# Side-chain substitutions in a nanobody designed against Helicobacter Cpp29

Target, Cpp29: MFGTRFELDEEKILREDIYDLDEMYAKIEELATKRAGLTKVSKNHYEFRGEKNAQAHLGILVFNCLKHCDWFAKNVKSWDWLGDSNNPNYVGDLIALFQKDKDNEIWQNRQ

Starting nanobody, numbered sequentially along the chain: QVQLVESGGGLVQTGGSLRLSCAASGRISSIVALGWFRQAPGKEREFVSSIYRILPFTFYANSVKGRFTISRDNAKNTVYLQMNSLKAEDTAVYYCAAALEATDEYYDPSVYAYWGQGTQVTVSS

Modelled complex:
């Protein structure tokens, strides 16, 4: 089963008081479910999974939505993709992948 | 601008194998996915396979599943299509294509912004 999960730096978000924490979670959920077609996992608030076409839908969330979000890049503590064609239990680090992409200024300057 | 150059086409007998390459240049960071399409004479261009540039997610047309394998080498900005167990119906011009956004309609040529010139694959019986 393919999906994604993340952890926000809640202490940073609350301390800096630039963004409302609940509004940030609500926006991520909107992007993951309504834009990307993923399903929120009820056991884990910050995890989203797909069924049919899951890898294509995950690509929509990752590349079309969250990759471009400065507010997400600056406040996410961990962000993983879950599953691989050869290993359904694979966990990959999305932050590390985008930081290797030297032309992506948002993720290069996230901190 | 992105430029795509295919290579590796040729003439092969039924049951044989070929490996196609697609070298990308230009604004590589704008590419979300690279794919292969093919067009036989008198037919529409059809989806073969695609792969995300960064994530290791791959997609295949049902007609090639189990016979073709897409892969990438990001150090060389190159995508490969390993074609095994070739059949006469695989004869076509094979095109490399690049998408600038992800989509669940990855099989639709209209979602790809850049195209190569094509490489001919001919499978003789």
């Amino acid at each position: 089963m393919f999906g994604t999960r993340f952890e926000l730096d809640e202490e940073k978000i609350l301390r800096e008081d630039i963004y409302d924490l609940d509004e940030m979670y609500a926006k991520i959920e909107e992007l993951a479910t309504k834009r990307a077609g993923l399903t929120k996992v009820s056991k884990n608030h910050y995890e989203f999974r797909g069924e049919k076409n899951a890898q294509a839908h995950l690509g929509i969330l990752v590349f079309n939505c969250l990759k471009h979000c400065d507010w997400f890049a600056k406040n996410v503590k961990s962000w993983d993709w879950l599953g691989d064609s050869n290993n359904p239990n694979y966990v990959g680090d999305l932050i590390a992948l985008f930081q290797k992409d030297k032309d992506n200024e948002i993720w290069q300057n996230r901190q | 601008q992105v430029q795509l150059v295919e290579s590796g086409g040729g003439l092969v007998q039924t049951g044989g194998s070929l490996r196609l390459s697609c070298a990308a240049s230009g604004r590589i960071s704008s590419i979300v996915a690279l794919g292969w399409f093919r067009q036989a004479p008198g037919k529409e261009r059809e989806f073969v396979s695609s792969i995300y540039r960064i994530l290791p997610f791959t997609f295949y047309a049902n007609s090639v599943k189990g016979r073709f394998t897409i892969s990438r080498d990001n150090a060389k900005n190159t995508v490969y299509l390993q074609m095994n167990s070739l059949k006469a119906e695989d004869t076509a011009v094979y095109y490399c294509a690049a998408a600038l956004e992800a989509t669940d309609e990855y099989y639709d040529p209209s979602v790809y912004a850049y195209w190569g010139q094509g490489t001919q694959v001919t499978v003789s019986s």

All structures were computed, and each effect reported here rests on a modelled assessment of the interface rather than on measurement.

## CDR3 at target His57

The first variant, D104W, replaced a binder aspartate that lay against target His57. The predicted verdict was reduced binding. Tryptophan also packed on His57, and binder Leu55 gained a contact with target Val62, so the contacts did not explain the decline.

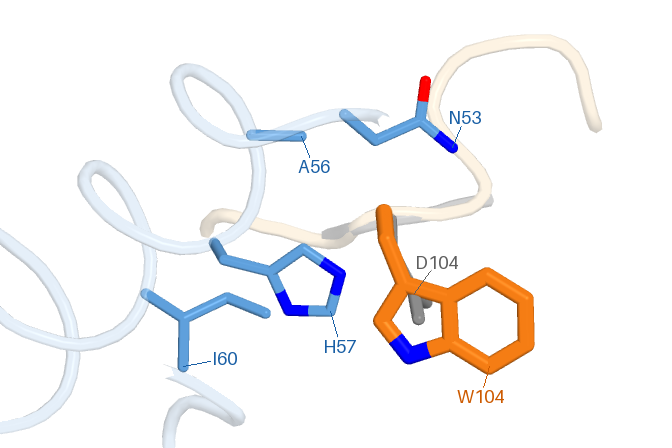
D104W beside target Asn53, Ala56, His57 and Ile60, with the old side chain in gray, the new in orange and the target in blue. Throughout, dashed lines are the polar contacts of just the one model drawn; only those that persist from model to model count as bonds in the text.

D104E lengthened the same aspartate by one methylene group. Under this substitution, the modelled interface became stronger, and the variant became the parent, the basis for further changes. Glu104 kept the packing and added a hydrogen bond to target His57, plausibly through its longer reach. Binder Tyr52 also moved its hydrogen bond from the target backbone at Ala56 to Gln55, and binder Phe57 met target Phe2.

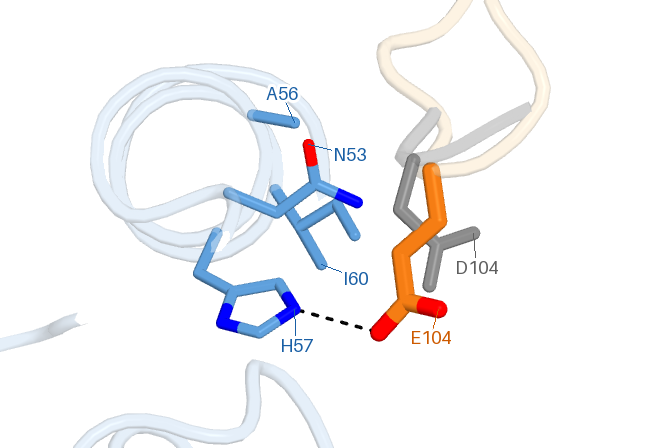
D104E with target Asn53, Ala56, His57 and Ile60.

## CDR2 and the surrounding loops

P56V replaced a CDR2 proline that rested on target Trp81. With valine, the target was predicted to be held about equally tightly, and proline was retained. Val56 instead touched target Asp84 and formed a backbone hydrogen bond with target Ser85. Binder Ser29, Phe57 and Tyr106 each lost a contact, so gains and losses may have cancelled.

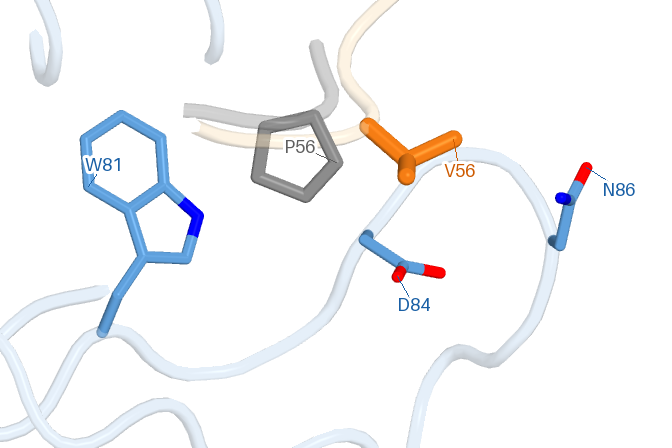
P56V with target Trp81, Asp84 and Asn86.

S29R+F59H+E104D was examined next, altering the binder's contacts with target Asp103, with Gln55 and Ala56, and with His57, respectively. Predicted binding was greatly diminished. Arg29 and Asp104 preserved their predecessors' contacts, whereas binder His59 only grazed its partners and binder Pro56 left target Trp81. The smaller, more polar ring at position 59 was a possible cause, although this variant did not isolate it.

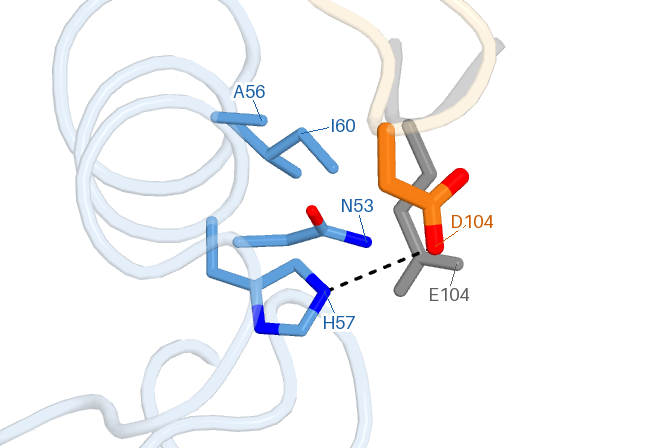
The E104D substitution with target Asn53, Ala56, His57 and Ile60.

L55I+A102D+E104D combined the shorter acid opposite target His57 with two other changes. Binder Leu55 had packed among target Phe63, Trp81 and Leu94, while binder Ala102 lay on target Gly59 and Ile60 and hydrogen-bonded through its backbone to Asn64. The computed verdict was sharply reduced binding. No reliable binding arrangement emerged. Altered branching in a hydrophobic pocket or a charge against the target helix could each have contributed.

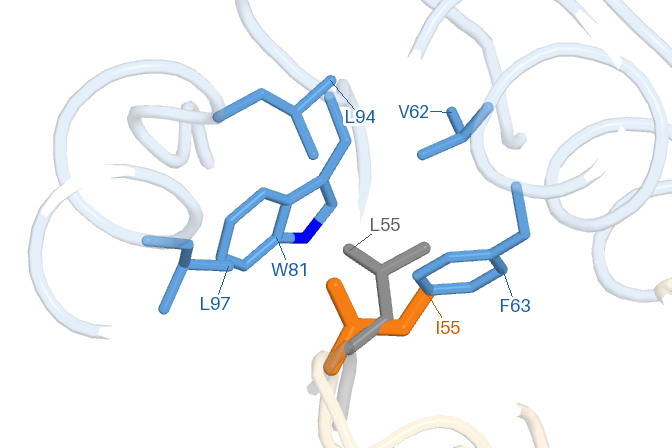
L55I laid onto the parent's pose, with target Val62, Phe63, Trp81, Leu94 and Leu97.

S29I+I54A+A102E changed the binder serine beside target Asp103, the isoleucine on target Phe63, Leu97 and Asp101, and again the alanine on the helix. Under these substitutions, the predicted interface became much weaker. The nanobody could not be placed with confidence. Removing hydrophobic bulk at position 54 and adding a large acid at 102 were both plausible, but inseparable, causes.

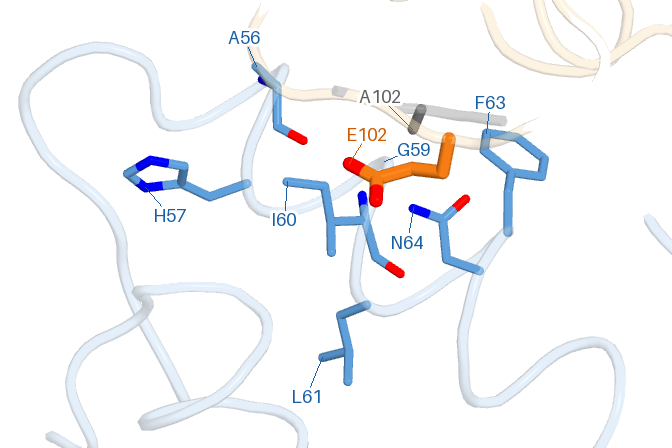
A102E laid onto the parent's pose, with nearby target residues including Gly59, Ile60 and Asn64.

## CDR3 along target Gly59 to Asn64

A102F alone put an aromatic ring where the binder's methyl group had met target Gly59 and Ile60. The target was expected to be held far more weakly, and phenylalanine was not adopted. The complex had no dependable geometry. Because glycine lacks a side chain, it lets a partner approach a helix closely, and this fit probably left little room for a ring.

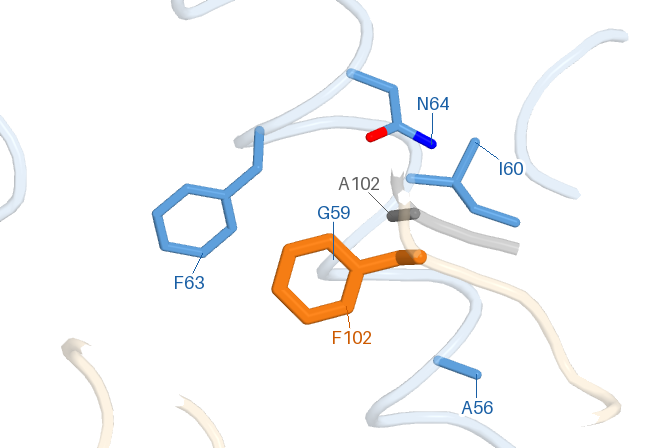
A102F with target Ala56, Gly59, Ile60, Phe63 and Asn64.

E101G removed a binder side chain that only brushed target Asn64. Computed binding was essentially unaffected, and the parent was kept. Glycine made the same marginal contact, suggesting that the glutamate had contributed little.

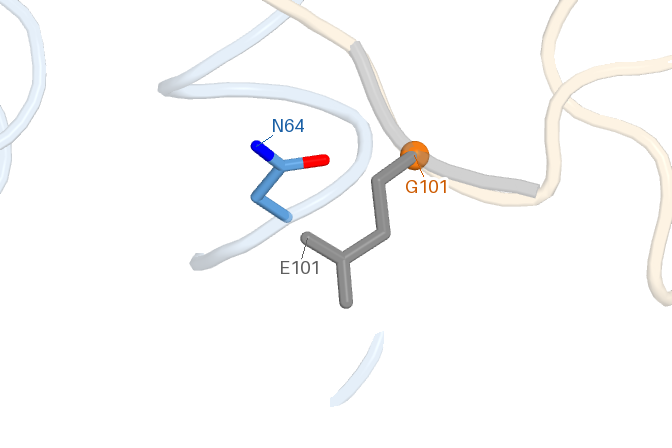
E101G with target Asn64.

S29K+E101R+Y106F replaced that glutamate together with the binder serine on target Asp103 and the tyrosine on target Ala56. The predicted verdict was improved binding, and this variant became the parent. Lys29 still touched target Asp103 and added a hydrogen bond to the backbone of target Asp101. Arg101 packed on target Asn64, while Phe106 made no persistent contact. Binder Glu104 gained a backbone hydrogen bond to target Asn53, binder Ile54 reached target Phe98, and binder Leu55 exchanged target Leu94 for Leu97. Added positive charge may have suited the acidic target, but no single substitution could be credited.

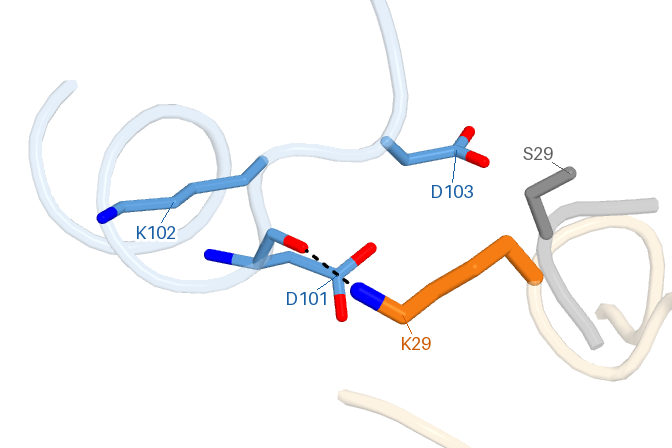
S29K with target Asp101, Lys102 and Asp103.

K29S+A102E+T103S removed the lysine's contacts with target Asp101 and Asp103, enlarged the alanine on the helix, and trimmed a binder threonine that skimmed target Ala56 and Ile60. Under this combination, the modelled interface became much weaker. Glu102 kept the alanine's contacts and also touched target Ala56, while Ser29 met target Lys67, Asp103 and Asn104, and Ser103 remained peripheral. However, binder Tyr52 lost target Gln55 and Gly59, and binder Pro56 lost target Trp81. The larger residue at 102 may have displaced CDR2.

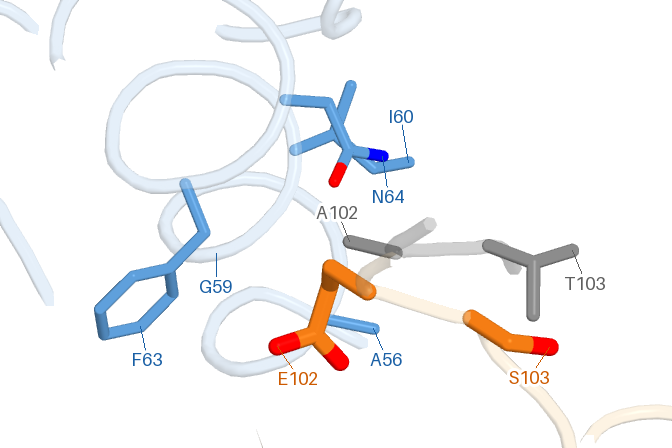
A102E+T103S with target Ala56, Gly59, Ile60, Phe63 and Asn64.

A102E then isolated the change opposite target Gly59 and Ile60. The target was predicted to be held far more weakly, and alanine stayed. No credible bound orientation was found. Glutamate alone was therefore sufficient for a large predicted loss, probably because the site was too confined for a long, charged side chain.

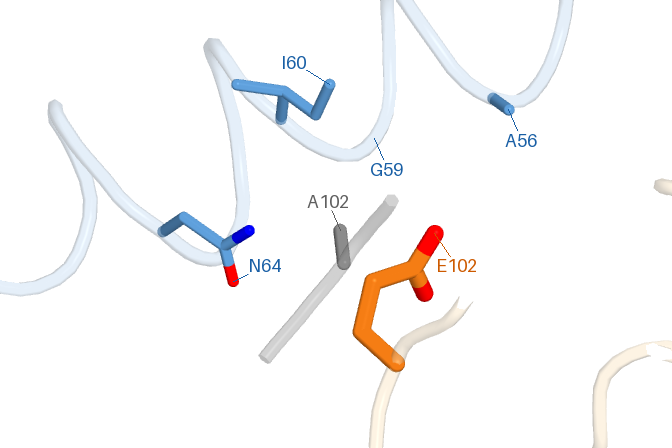
A102E with target Ala56, Gly59, Ile60 and Asn64.

## The helix at target Gln55 and the adjoining contacts

F59D was examined for its effect on the binder ring that covered target Gln55 and Ala56. Predicted binding was greatly diminished. Asp59 made no lasting contact, and binder Glu104 lost its bond to target Asn53 while gaining a contact with Ala56. Together with the earlier histidine variant, this suggested that the patch needed a broad nonpolar cover.

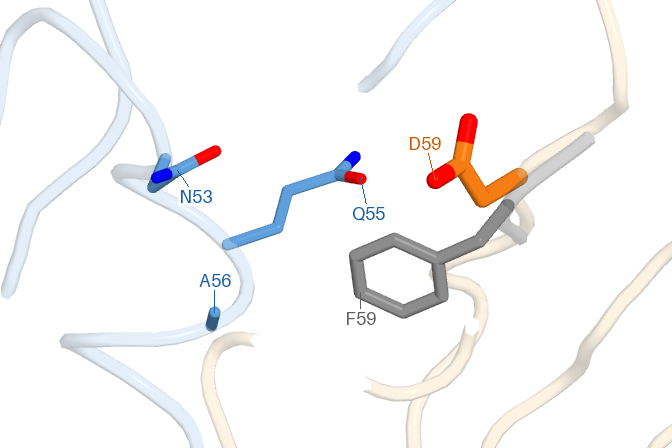
F59D with target Asn53, Gln55 and Ala56.

K29Q+I54M+A102Q altered the binder lysine at target Asp101 and Asp103, the isoleucine on target Phe63, Leu97, Phe98 and Asp101, and the alanine on Gly59 and Ile60. The computed verdict was severely reduced binding. The nanobody's position became uncertain. Since glutamine is uncharged, the result was consistent with a size limit at 102, although the other substitutions may have contributed.

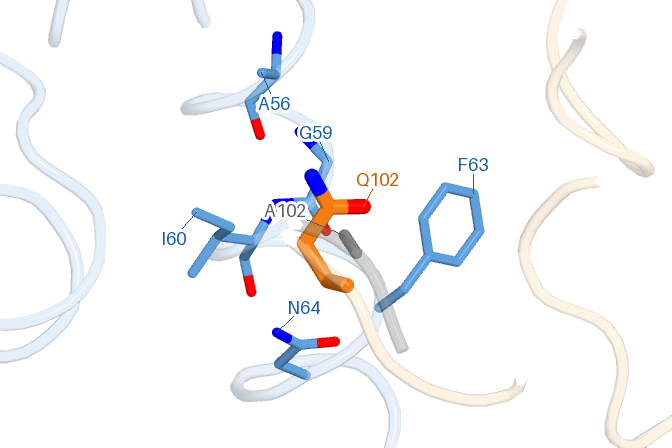
A102Q laid onto the parent's pose, with target Ala56, Gly59, Ile60, Phe63 and Asn64.

L55K+A102N+E104F replaced the binder leucine on target Phe63, Trp81 and Leu97, the same alanine, and the glutamate bonded to target Asn53 and His57. Under these changes, the predicted interface became far weaker. No trustworthy complex was obtained. Burying a charge, crowding the helix and losing a hydrogen-bonding side chain were all possible explanations.

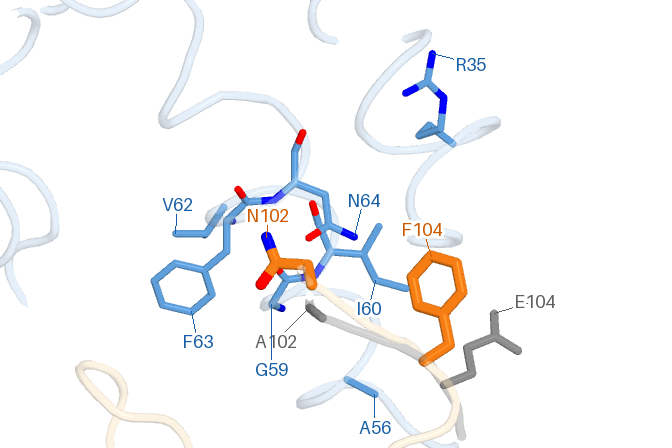
E104F+A102N laid onto the parent's pose, with target residues including Arg35, Gly59, Ile60 and Asn64.

## CDR1 at target Asp101 and Asp103

K29S alone reversed the substitution that had supplied a hydrogen bond to the backbone of target Asp101. The target was expected to be held about as tightly, and the parent kept its lysine. Ser29 only grazed target Lys67, Lys102 and Asp103, and binder Ile54 and Leu55 shed some packing. The lysine thus seemed dispensable, and unlikely by itself to explain the gain from S29K+E101R+Y106F.

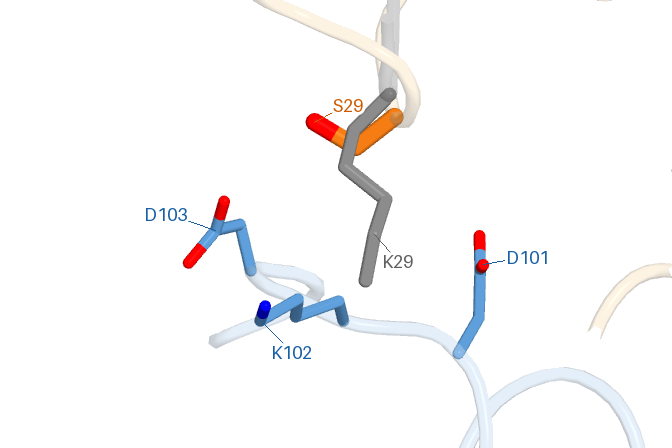
K29S with target Asp101, Lys102 and Asp103.

## The pocket at target Phe63 and Trp81

L55N was examined at the binder leucine lodged among target Phe63, Trp81 and Leu97. Modelled binding was greatly diminished. No well-defined complex remained. Asparagine resembles leucine in shape, but its amide is costly to remove from water and was probably ill suited to these nonpolar neighbours.

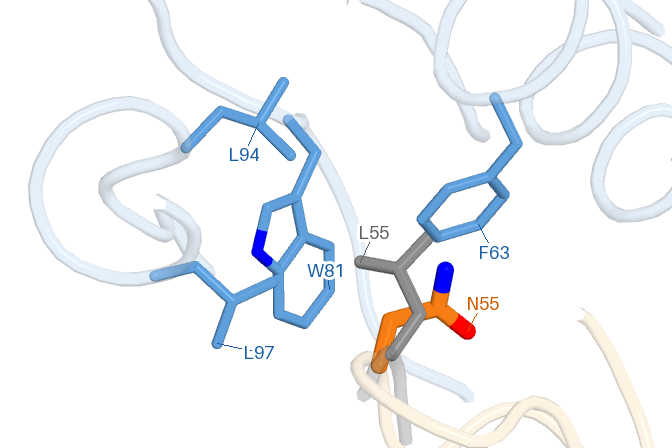
L55N laid onto the parent's pose, with target Phe63, Trp81, Leu94 and Leu97.

L55Y offered the same pocket an aromatic ring in place of leucine. The predicted verdict was much reduced binding. The placement was again unreliable. Tyrosine may have been too long and rigid, implying that the pocket selected for shape as well as hydrophobicity.

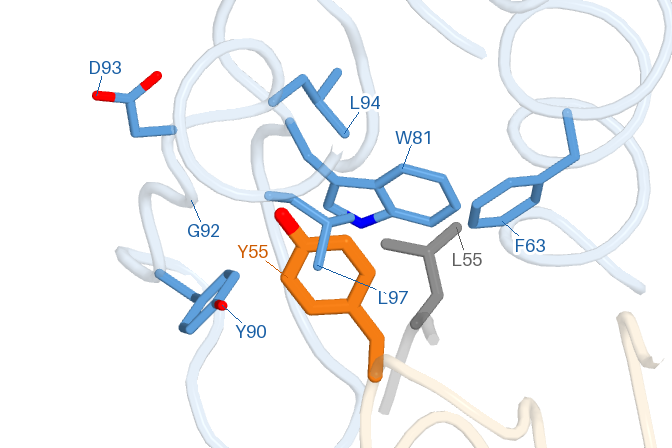
L55Y with surrounding target residues including Phe63, Trp81, Tyr90, Leu94 and Leu97.

## Hydrogen bonds at target Asn53 to His57

E104D shortened the binder glutamate that bonded to target Asn53 and His57. Under this substitution, the computed interface became neither appreciably stronger nor weaker, and glutamate was retained. Asp104 lost the hydrogen bond to His57 but kept the packing and the backbone bond to Asn53. Glutamate's earlier advantage apparently depended on context, perhaps because the backbone bond now helped secure the loop.

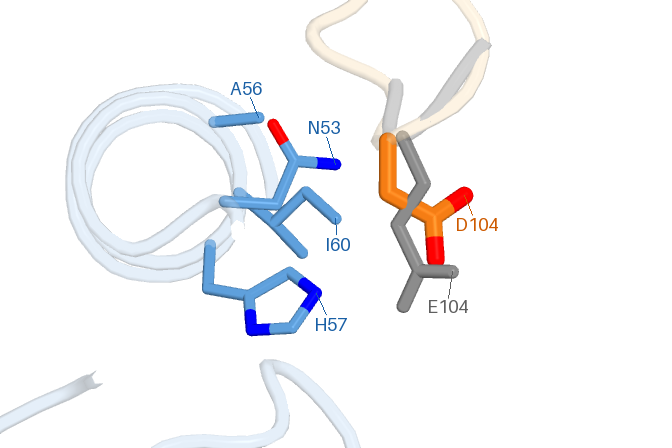
E104D with target Asn53, Ala56, His57 and Ile60.

Y52I replaced a binder tyrosine that packed on target Gly59 and Phe63 and hydrogen-bonded to the backbone of Gln55. The target was predicted to be held far more weakly, and tyrosine stayed. No convincing arrangement was obtained. Isoleucine offered neither a flat ring nor a hydroxyl, and either loss could have mattered.

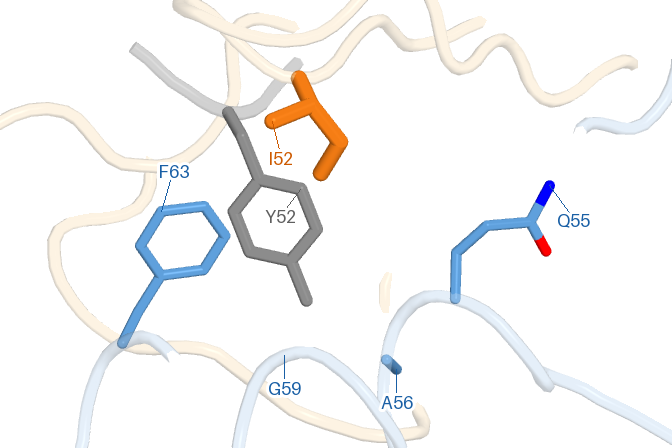
Y52I with target Gln55, Ala56, Gly59 and Phe63.

## Requirements of the Cpp29 surface

The best design carried S29K+E101R+D104E+Y106F. Its interface was modelled with confidence, and its predicted binding was far better than that of the starting nanobody.

Final sequence: QVQLVESGGGLVQTGGSLRLSCAASGRIKSIVALGWFRQAPGKEREFVSSIYRILPFTFYANSVKGRFTISRDNAKNTVYLQMNSLKAEDTAVYYCAAALRATEEFYDPSVYAYWGQGTQVTVSS

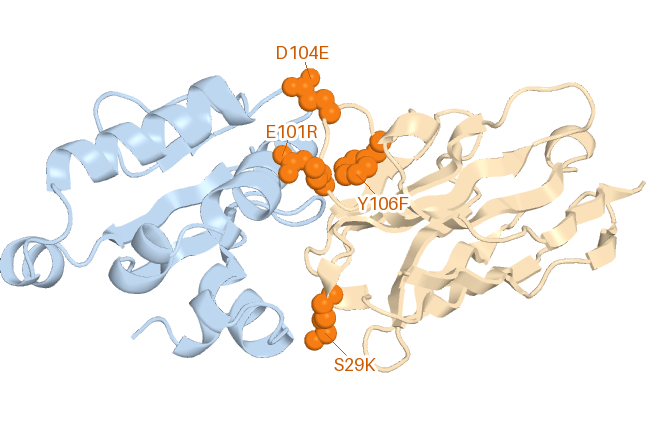
The final complex, with the target in pale blue, the binder in pale orange and side chains that differ from the start as orange spheres.

The predictions favored a closely fitted, largely nonpolar core: binder Leu55 in the pocket of target Phe63, Trp81 and Leu97, with Tyr52, Phe59 and the small Ala102 covering the target helix from Gln55 to Asn64. Binder Ile54 was changed only in combinations, and binder Val32, Phe57 and Arg53, the last forming a salt bridge with target Asp101, were never varied, so their roles rested mainly on modelled contacts.

At the margins, the predictions favored an acid at binder position 104 opposite target His57, with glutamate at least as good as aspartate, while binder positions 29, 56 and 101 tolerated some variation. They argued against enlarging binder Ala102, placing a polar or bulky residue at 55, giving up the aromatic side chains at 52 and 59, or introducing tryptophan at 104.